The surface this antibody covers on the acyl-CoA thioester hydrolase YbgC, from Pseudomonadota, is made of two helices, a neighboring strand and the C-terminal tail. The binder is an Fv with a heavy chain (HC) and a light chain (LC). Every structure and binding effect here is computed, and none has been tested in the laboratory.

Target sequence: MTLRVYYEDTDLAGIVYYANYLKFIERGRTEYVREIGLDQTKLKADQGIVFAVRRVEADYLAPAKFDDVLDVVTTLERASGARLVMRQVVERGGAVLFEALVTLVALSETGAPARLPAEIRQALS

Starting Fv: VH: EVQLQQSGAELVRPGASVKLSCTASGFTFTLNYLHWVKQRPEQGLEWIGRIHPGNGKTEYDPSFQGKATITADTSSNTAYLELSSLTSEDTAVYYCTRSNLKLQFYFVYWGQGTSVTVSS VL: DIQMTQSPASLSASVGETVTITCRASGNISKYVAWYQQKQGKSPQLLVYNTKNLYDGVPSRFSGSGSGTQYSLKINSLQPEDFGSYYCQHARGSRGYTFGGGTKLEVK

Co-folded model of the target and the binder:
């Protein structure tokens, strides 16, 4: 997923405000779910399952600046039980600026952890 | 087991159309992109496009816009590649192929290929 | 968009030799590079993904490397079953998919 840094994304120093990387990678996860062909709206309607972020572990390696063109690359690190761990990287021209491990949990209609949908488990093979 | 079974060889005339099929089993058809790849004799592989069978969304390489049409039928777990206005440059083997979640950028499972020959 | 230039186009080698095949990208593609093997009359098979990771069941005599715009596949101590065609590939989701022109590896 590709995006451009706008003034609204930056602080007084002209670099991306640290919290906005979490918004960038959220867009990356949304595109990742589309890429793997998972319809989250249909999954909720048919099975009552939604995903919530449980943990984010992030490293801020180099700053992004106004008008930079960034790539958000999302890959699956692990999947087991009710959890997906995604590795998300923000790059500029192939150089890594930010990296995170994001833990998602599948939740049932009651809000309790639920086993990963069969569709996801079958897509891992 | 994941299987992609493709339709048989085609011999067609220039200017005609052909519709190739790829029947999937061993995975959830509606959740996985299916891709089509062309291989001309003594030439490399070319990505044609893909379909998400669950929502019908398609993407094409710009060089195949207007040449190729990719569709899917979820009732039969079958994807299709239609090639129009055939010329000798369309003579090739056509593969359907699939990635998986851990290898999302790569083609892990391949059909056996369908040979298309365009001849006058 | 990214072009992949693969070399050599053909290569002759003997069993037991070590060979290297290269791909050059027209722009920086990070590590999203794969290598495929295609034996005569068969479908391609994935060998290497993410530049250097071996796919399940691929012998350790295969190795991938590279960064930036240059990537390589190395085959140590060629075996009789290694002869065939090899293709590199770059892809990044909706940005499309690009293959190199291929390398035909033949027995000398």
């Amino acid at each position: 997923m590709t995006l451009r840094v706008y003034y609204e994304d930056t602080d007084l120093a002209g670099i991306v405000y640290y919290a906005n990387y979490l918004k960038f990678i959220e867009r990356g996860r949304t595109e990742y779910v589309r890429e793997i062909g998972l319809d989250q709206t249909k999954l909720k309607a048919d099975q009552g399952i939604v995903f919530a972020v449980r943990r984010v572990e992030a490293d801020y390696l180099a700053p992004a600046k106004f008008d930079d063109v960034l790539d958000v690359v999302t890959t699956l690190e692990r999947a087991s039980g009710a959890r997906l761990v995604m590795r998300q990287v923000v790059e500029r021209g192939g150089a890594v600026l930010f990296e995170a491990l994001v833990t998602l949990v599948a939740l049932s209609e009651t809000g309790a952890p639920a086993r990963l949908p069969a569709e996801i488990r079958q897509a891992l093979s | 087991e994941v299987q992609l079974q493709q339709s048989g060889a085609e011999l067609v005339r220039p200017g005609a159309s052909v519709k190739l099929s790829c029947t999937a089993s061993g995975f959830t058809f509606t959740l996985n992109y299916l891709h089509w790849v062309k291989q001309r004799p003594e030439q490399g592989l070319e990505w044609i496009g893909r379909i998400h069978p669950g929502n019908g969304k398609t993407e094409y390489d710009p060089s195949f816009q207007g040449k190729a049409t990719i569709t899917a039928d979820t009732s039969s777990n079958t994807a299709y590649l239609e090639l129009s206005s055939l010329t000798s440059e369309d003579t090739a083997v056509y593969y359907c192929t699939r990635s998986n979640l851990k290898l999302q950028f790569y083609f892990v499972y391949w059909g056996q290929g369908t040979s298309v020959t365009v001849s006058s | 968009d990214i072009q992949m230039t693969q070399s050599p186009a053909s290569l002759s080698a003997s069993v037991g030799e070590t060979v290297t095949i290269t791909c050059r990208a027209s722009g920086n593609i990070s590590k999203y590079v794969a290598w495929y093997q295609q034996k005569q009359g068969k479908s391609p098979q994935l060998l290497v993904y993410n530049t250097k990771n071996l796919y399940d069941g691929v012998p350790s005599r295969f190795s991938g490397s590279g960064s930036g715009t240059q990537y390589s596949l190395k085959i140590n101590s060629l075996q009789p079953e290694d002869f065939g065609s090899y293709y590199c590939q770059h892809a990044r989701g909706s940005r499309g998919y690009t293959f190199g022109g291929g390398t035909k590896l033949e027995v000398k």

Residues without an HC or LC label belong to the target, and numbering is sequential along each chain, not by an antibody scheme. Each round mutates the baseline, the best design so far.

## Round 1: HC Q104→E

HC Q104, in CDR-H3, rests against target Y32 and hydrogen-bonds to the T74 backbone. With HC Q104→E applied, predicted binding is greatly reduced, and the mutation is dropped. The variant cannot be placed reliably. Glutamate lacks glutamine's hydrogen-bond donor and may bury an unpaired charge.

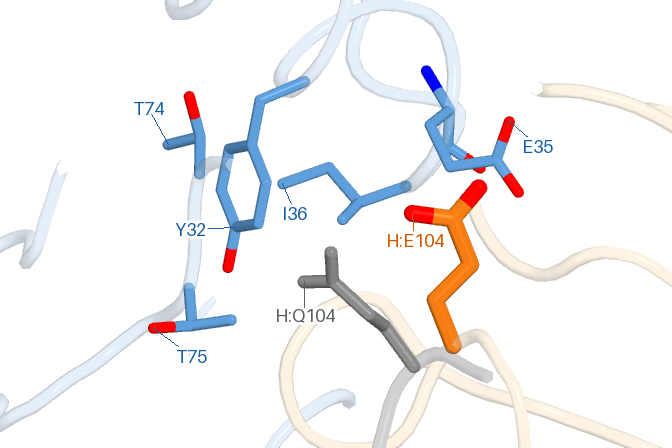
HC Q104→E overlaid on the earlier pose, with the old side chain gray, the new one orange, and target residues, including Y32 and T74, blue. Each close-up shows one of several predicted models, with close polar atoms joined by dashes; a bond that most other predictions lack is treated as absent in the text.

## Round 2: HC K102→S

HC K102 only grazes target L76 and L124. What HC K102→S does to modeled binding is weaken it, so lysine stays. No dependable pose emerges, but serine may be too short and polar for this pair of leucines.

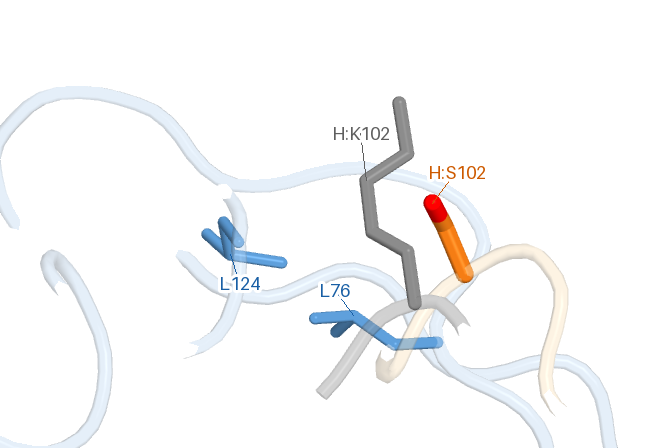
HC K102→S beside target L76 and L124.

## Round 3: HC H52→D

HC H52, in CDR-H2, lies against target G37 and hydrogen-bonds to its backbone. With HC H52→D, the modeled complex seems far more loosely bound, and the baseline stands. The new pose is uncertain, though repulsion from nearby target E35 is a plausible cause.

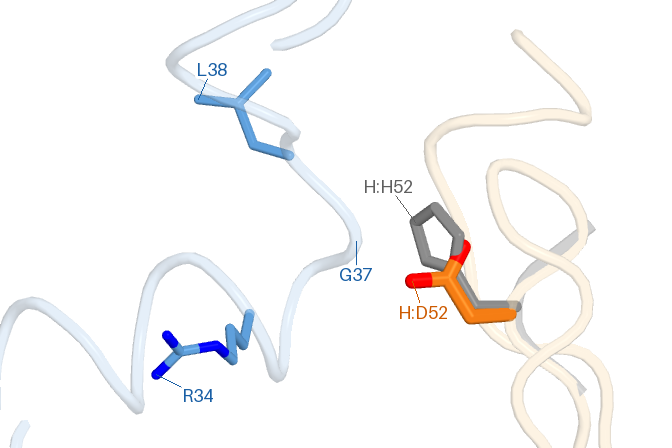
HC H52→D overlaid on the earlier pose, near target R34, G37 and L38.

## Round 4: HC N100→T

HC N100 contacts target L124 and S125 in the tail, hydrogen-bonding to the S125 backbone. The HC N100→T mutation boosts predicted affinity and enters the baseline. Threonine merely brushes S125, while HC K102 settles against L76. Its branched side chain may help by shaping CDR-H3.

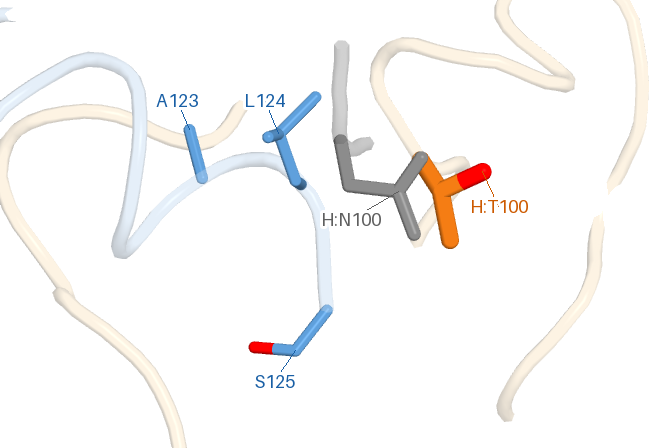
HC N100→T beside target A123, L124 and S125.

## Round 5: HC L31→I + HC L101→Y

HC L31, in CDR-H1, touches target E119, and HC L101 sits among I36, A123 and L124. With both mutations applied, binding is expected to be sharply reduced, and neither is kept. There is no trustworthy pose. Tyrosine may suit the nonpolar pocket poorly, but this round cannot separate the two effects.

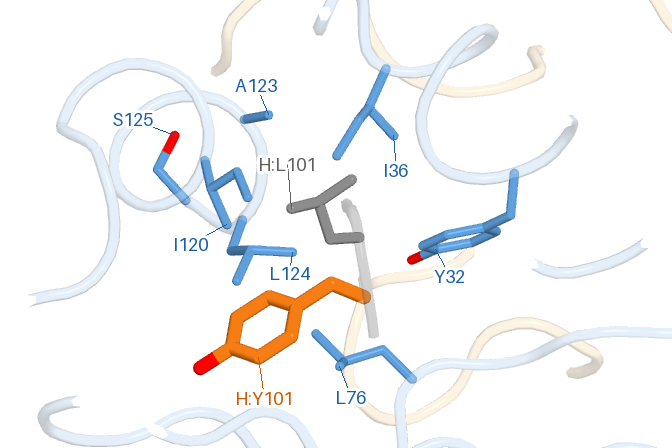
HC L101→Y among target I36, L76, A123 and L124.

## Round 6: LC R92→H + LC G93→S

Neither CDR-L3 residue holds a steady target contact in the baseline. What this pair does to predicted binding is strengthen it, and both are carried forward. LC H92 lies against target D71, LC S93 skims M1 and V72, and HC L101 replaces HC K102 against L76. The added light-chain contact may help, though neither mutation can take sole credit.

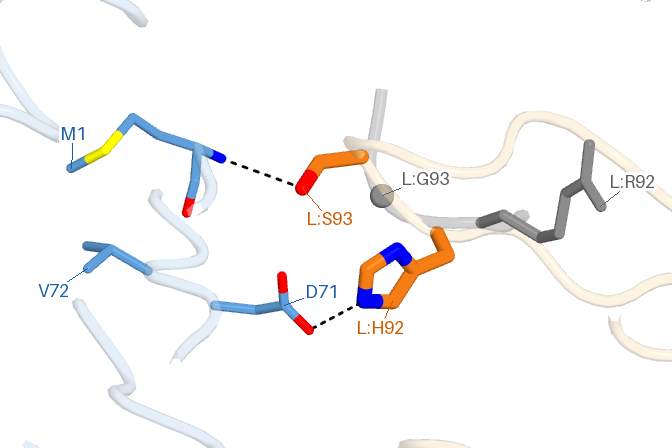
LC R92→H + LC G93→S near target M1, D71 and V72.

## Round 7: HC R98→E + LC S93→T

HC R98 hydrogen-bonds to the target S125 backbone, and LC S93 lightly touches M1 and V72. With these mutations, the modeled complex seems more loosely bound, so both are discarded.

HC E98 has no stable contact, while LC T93 meets V73. The salt bridge from HC R50 to E35 disappears, as does the packing of HC L101 on L76 and LC H92 on D71. An acid near the target's C-terminal carboxylate may unsettle the interface.

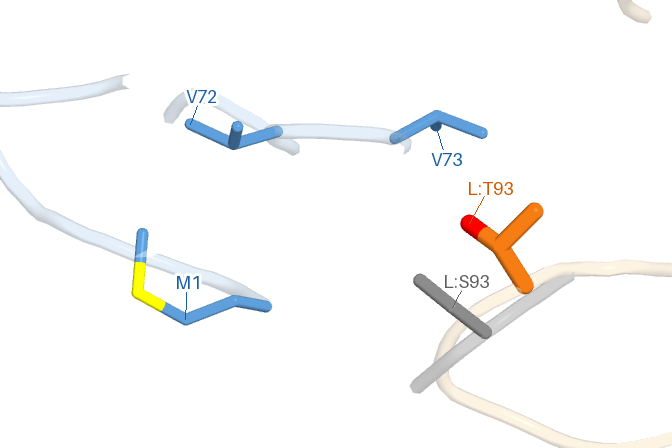
LC S93→T near target M1, V72 and V73.

## Round 8: HC R98→D + LC S93→G

The starting contacts are the same: HC R98 with target S125, and LC S93 faintly with M1 and V72. This pair severely compromises predicted affinity and is dropped.

HC D98 finds no steady partner, and the losses elsewhere repeat those of round 7, although the LC G93 backbone bonds to E91 and LC Y32 reaches T75. The shared pattern suggests trouble with an acid at HC 98, without isolating it.

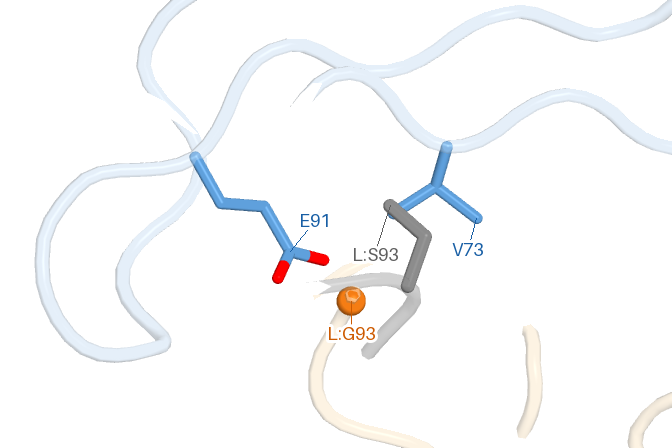
LC S93→G near target V73 and E91, with the old binder overlaid on the new pose.

## Round 9: HC L101→M + HC Q104→H

HC L101 nestles among target I36, L76, A123 and L124, while HC Q104 bonds to the T74 backbone and touches T75. With both mutations applied, computed binding is greatly reduced, and the baseline holds. No reliable pose is found. The pair may disturb the pocket fit, the backbone bond or both.

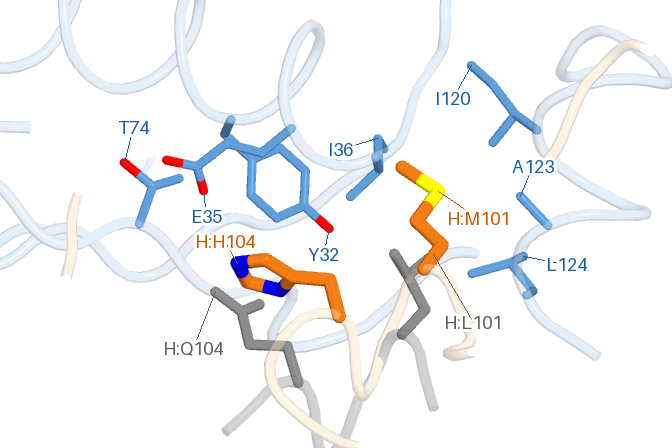
HC L101→M + HC Q104→H near target I36, T74, A123 and L124.

## Round 10: HC T28→L

HC T28, in CDR-H1, just reaches target Q122. What HC T28→L does to predicted binding is weaken it, so threonine remains. Leucine packs more fully against Q122, so the contacts do not explain the loss.

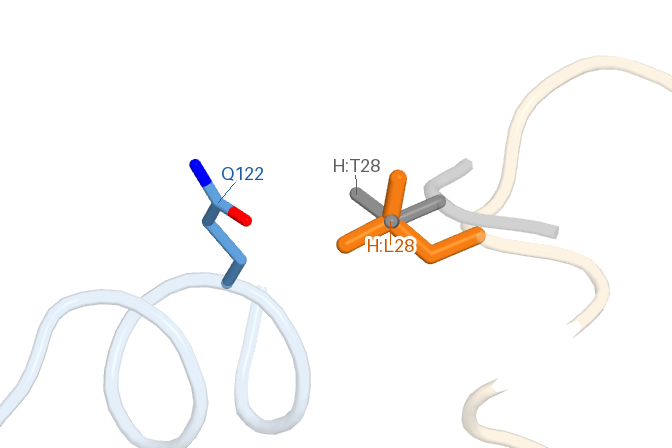
HC T28→L beside target Q122.

## Round 11: HC H52→S

HC H52 now makes only glancing contact with target E35, I36 and G37. With HC H52→S, the modeled complex seems more tightly bound, and serine joins the baseline.

It hydrogen-bonds to the E35 backbone. HC T28 gains packing and a hydrogen bond with E119, and HC L31 meets L38, while HC R98 releases S125 and HC L101 leaves L76. A small, neutral donor probably fits here better than bulky histidine or charged aspartate.

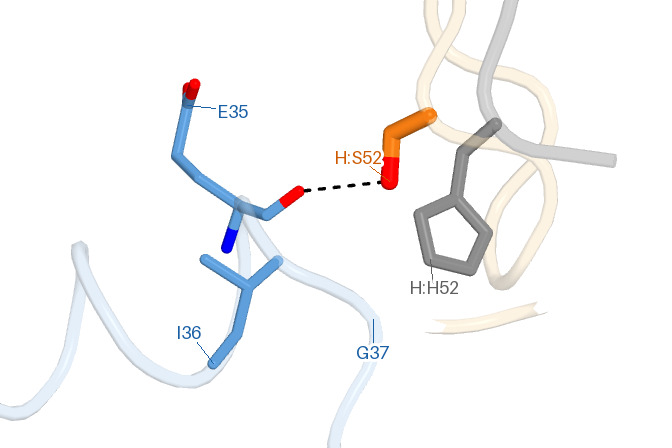
HC H52→S beside target E35, I36 and G37.

## Round 12: HC Y33→F

HC Y33, in CDR-H1, both packs against target E35 and hydrogen-bonds to it. The HC Y33→F mutation boosts computed affinity and is retained. Phenylalanine keeps the packing without the bond, which suggests that the hydroxyl does not repay the cost of shedding its water.

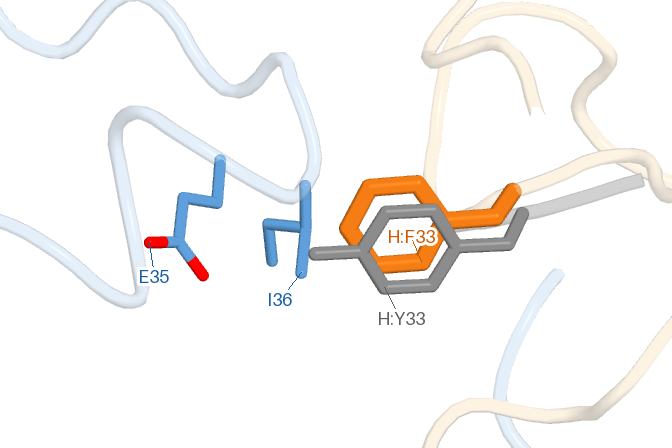
HC Y33→F beside target E35 and I36.

## Round 13: HC T100→N + LC S93→K

HC T100 now bonds to the target L124 backbone and touches S125, while LC S93 grazes D71, V73 and E91. With both mutations applied, predicted binding is reduced, and neither is adopted.

HC N100 contacts L124 and bonds to the S125 backbone, and LC K93 has no lasting contact. The backbone-to-backbone bond between HC K102 and L124 is lost, which may account for the decline.

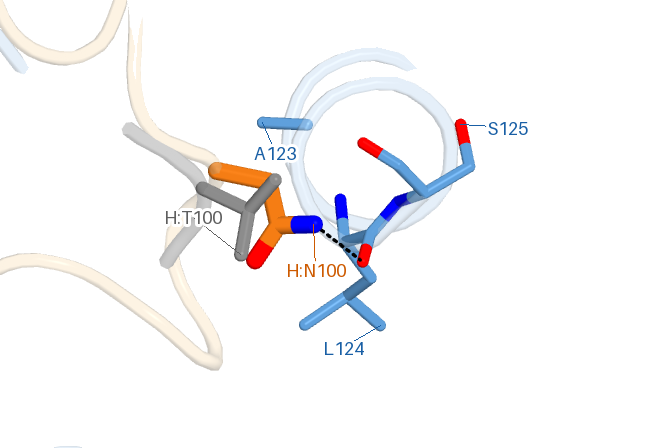
HC T100→N beside target A123, L124 and S125.

## Round 14: HC L101→Y

HC L101 packs with target I36, A123 and L124, and its backbone bonds to that of A123. On its own, HC L101→Y greatly weakens modeled binding, so leucine stays.

Tyrosine keeps the packing and adds L76 but loses the A123 bond. Despite some gains elsewhere, HC N32 loses its backbone bond to I36, HC T28 its packing on E119, and HC L31 its contact with I120. The larger ring probably wedges the partners out of alignment.

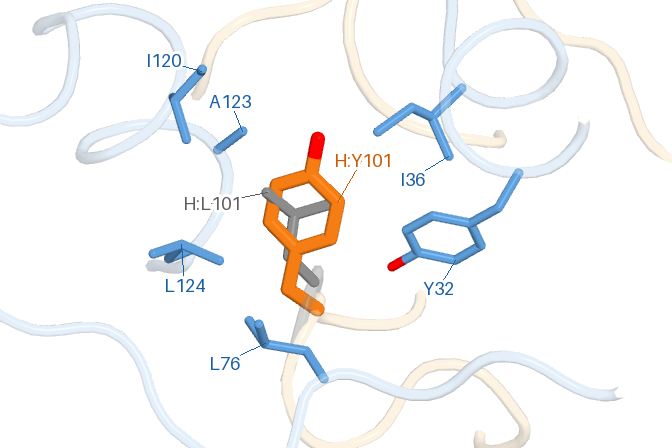
HC L101→Y among target I36, L76, I120, A123 and L124.

## Round 15: HC F33→Y + HC T100→N

HC F33 rests on target E35, and HC T100 bonds to the L124 backbone and touches S125. With these reversions, the modeled complex seems much more loosely bound, and the baseline is unchanged.

Packing on E35 and S125 persists, but the bonds from HC 100 and HC K102 to L124 vanish. Rounds 4 and 12 suggest that both reversions contribute.

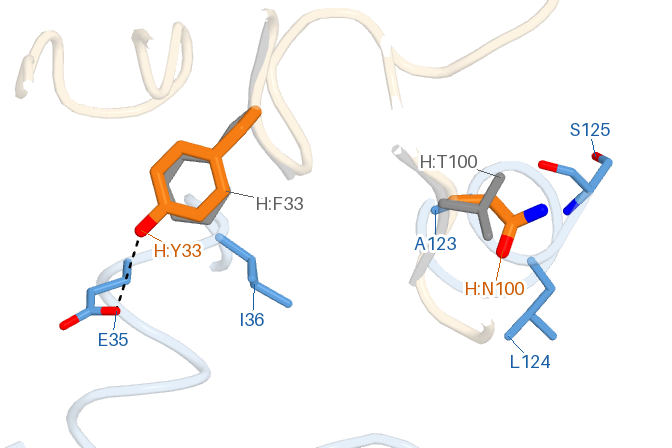
HC F33→Y + HC T100→N near target E35, L124 and S125.

## Round 16: HC K102→L + LC S93→G

HC K102 lies against target L124 and shares a backbone bond with it, while LC S93 skims D71, V73 and E91. The pair boosts predicted affinity, and both enter the baseline.

HC L102 keeps the bond and packs with L76, R78 and L124. LC G93 has no steady contact, and HC T28 gains a backbone bond to Q122. Leucine's broader nonpolar packing is a likely contributor, though it is not tested alone.

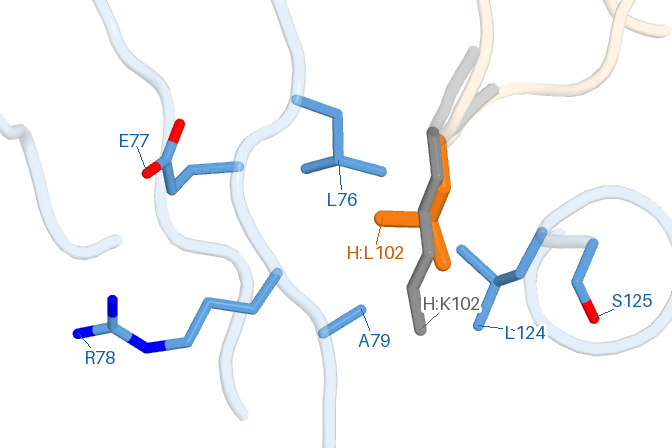
HC K102→L beside target L76, R78 and L124.

## Round 17: HC N55→F

HC N55, in CDR-H2, hydrogen-bonds to the target R34 backbone. With HC N55→F applied, predicted binding is roughly maintained, and the baseline keeps asparagine.

Phenylalanine trades the bond for packing on R34 and E35. HC L31 reaches G37 and HC K57 forms a salt bridge with E35, but HC T28 loses its bond to Q122. The gains and losses appear to cancel.

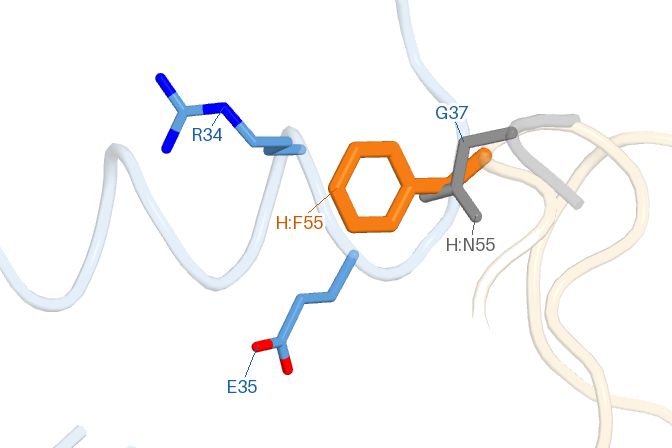
HC N55→F beside target R34, E35 and G37.

## The resulting design

The best design comes from round 16 and is predicted to bind far better than the start. It carries HC Y33→F + HC H52→S + HC N100→T + HC K102→L + LC R92→H, with LC 93 back at glycine.

Final Fv: VH: EVQLQQSGAELVRPGASVKLSCTASGFTFTLNFLHWVKQRPEQGLEWIGRISPGNGKTEYDPSFQGKATITADTSSNTAYLELSSLTSEDTAVYYCTRSTLLLQFYFVYWGQGTSVTVSS VL: DIQMTQSPASLSASVGETVTITCRASGNISKYVAWYQQKQGKSPQLLVYNTKNLYDGVPSRFSGSGSGTQYSLKINSLQPEDFGSYYCQHAHGSRGYTFGGGTKLEVK

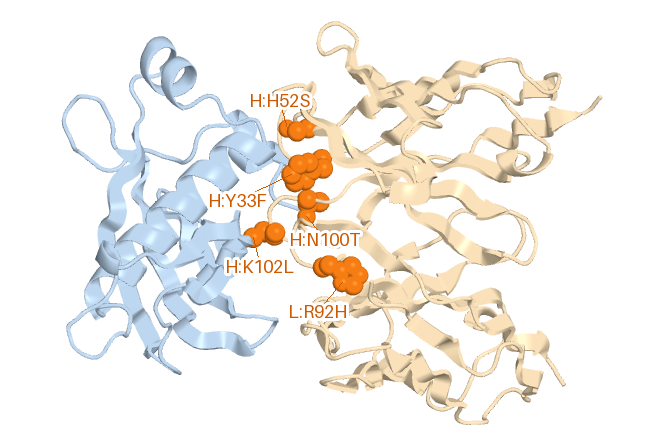
The final complex, with the target pale blue, the binder pale orange, and side chains that differ from the start as orange spheres.

## What this target wants

The predictions favor a CDR-H3 that combines aliphatic packing with hydrogen bonds to the target's C-terminal backbone. Leucines at HC 101 and HC 102 cover the patch formed by I36, L76, A123 and L124, with threonine preferred over asparagine at HC 100. The aromatic HC F105 and LC Y32 cover V73, and HC Y109 holds S125.

Around target E35, they favor phenylalanine at HC 33 and a small, neutral donor at HC 52, while HC 55 accepts either asparagine or phenylalanine. HC T28 and HC L31 secure the last helix.

They disfavor acids at HC 52, HC 104 and probably HC 98, along with tyrosine at HC 101, serine at HC 102 and leucine at HC 28. On this surface, extra packing appears most useful when it leaves the backbone hydrogen bonds intact.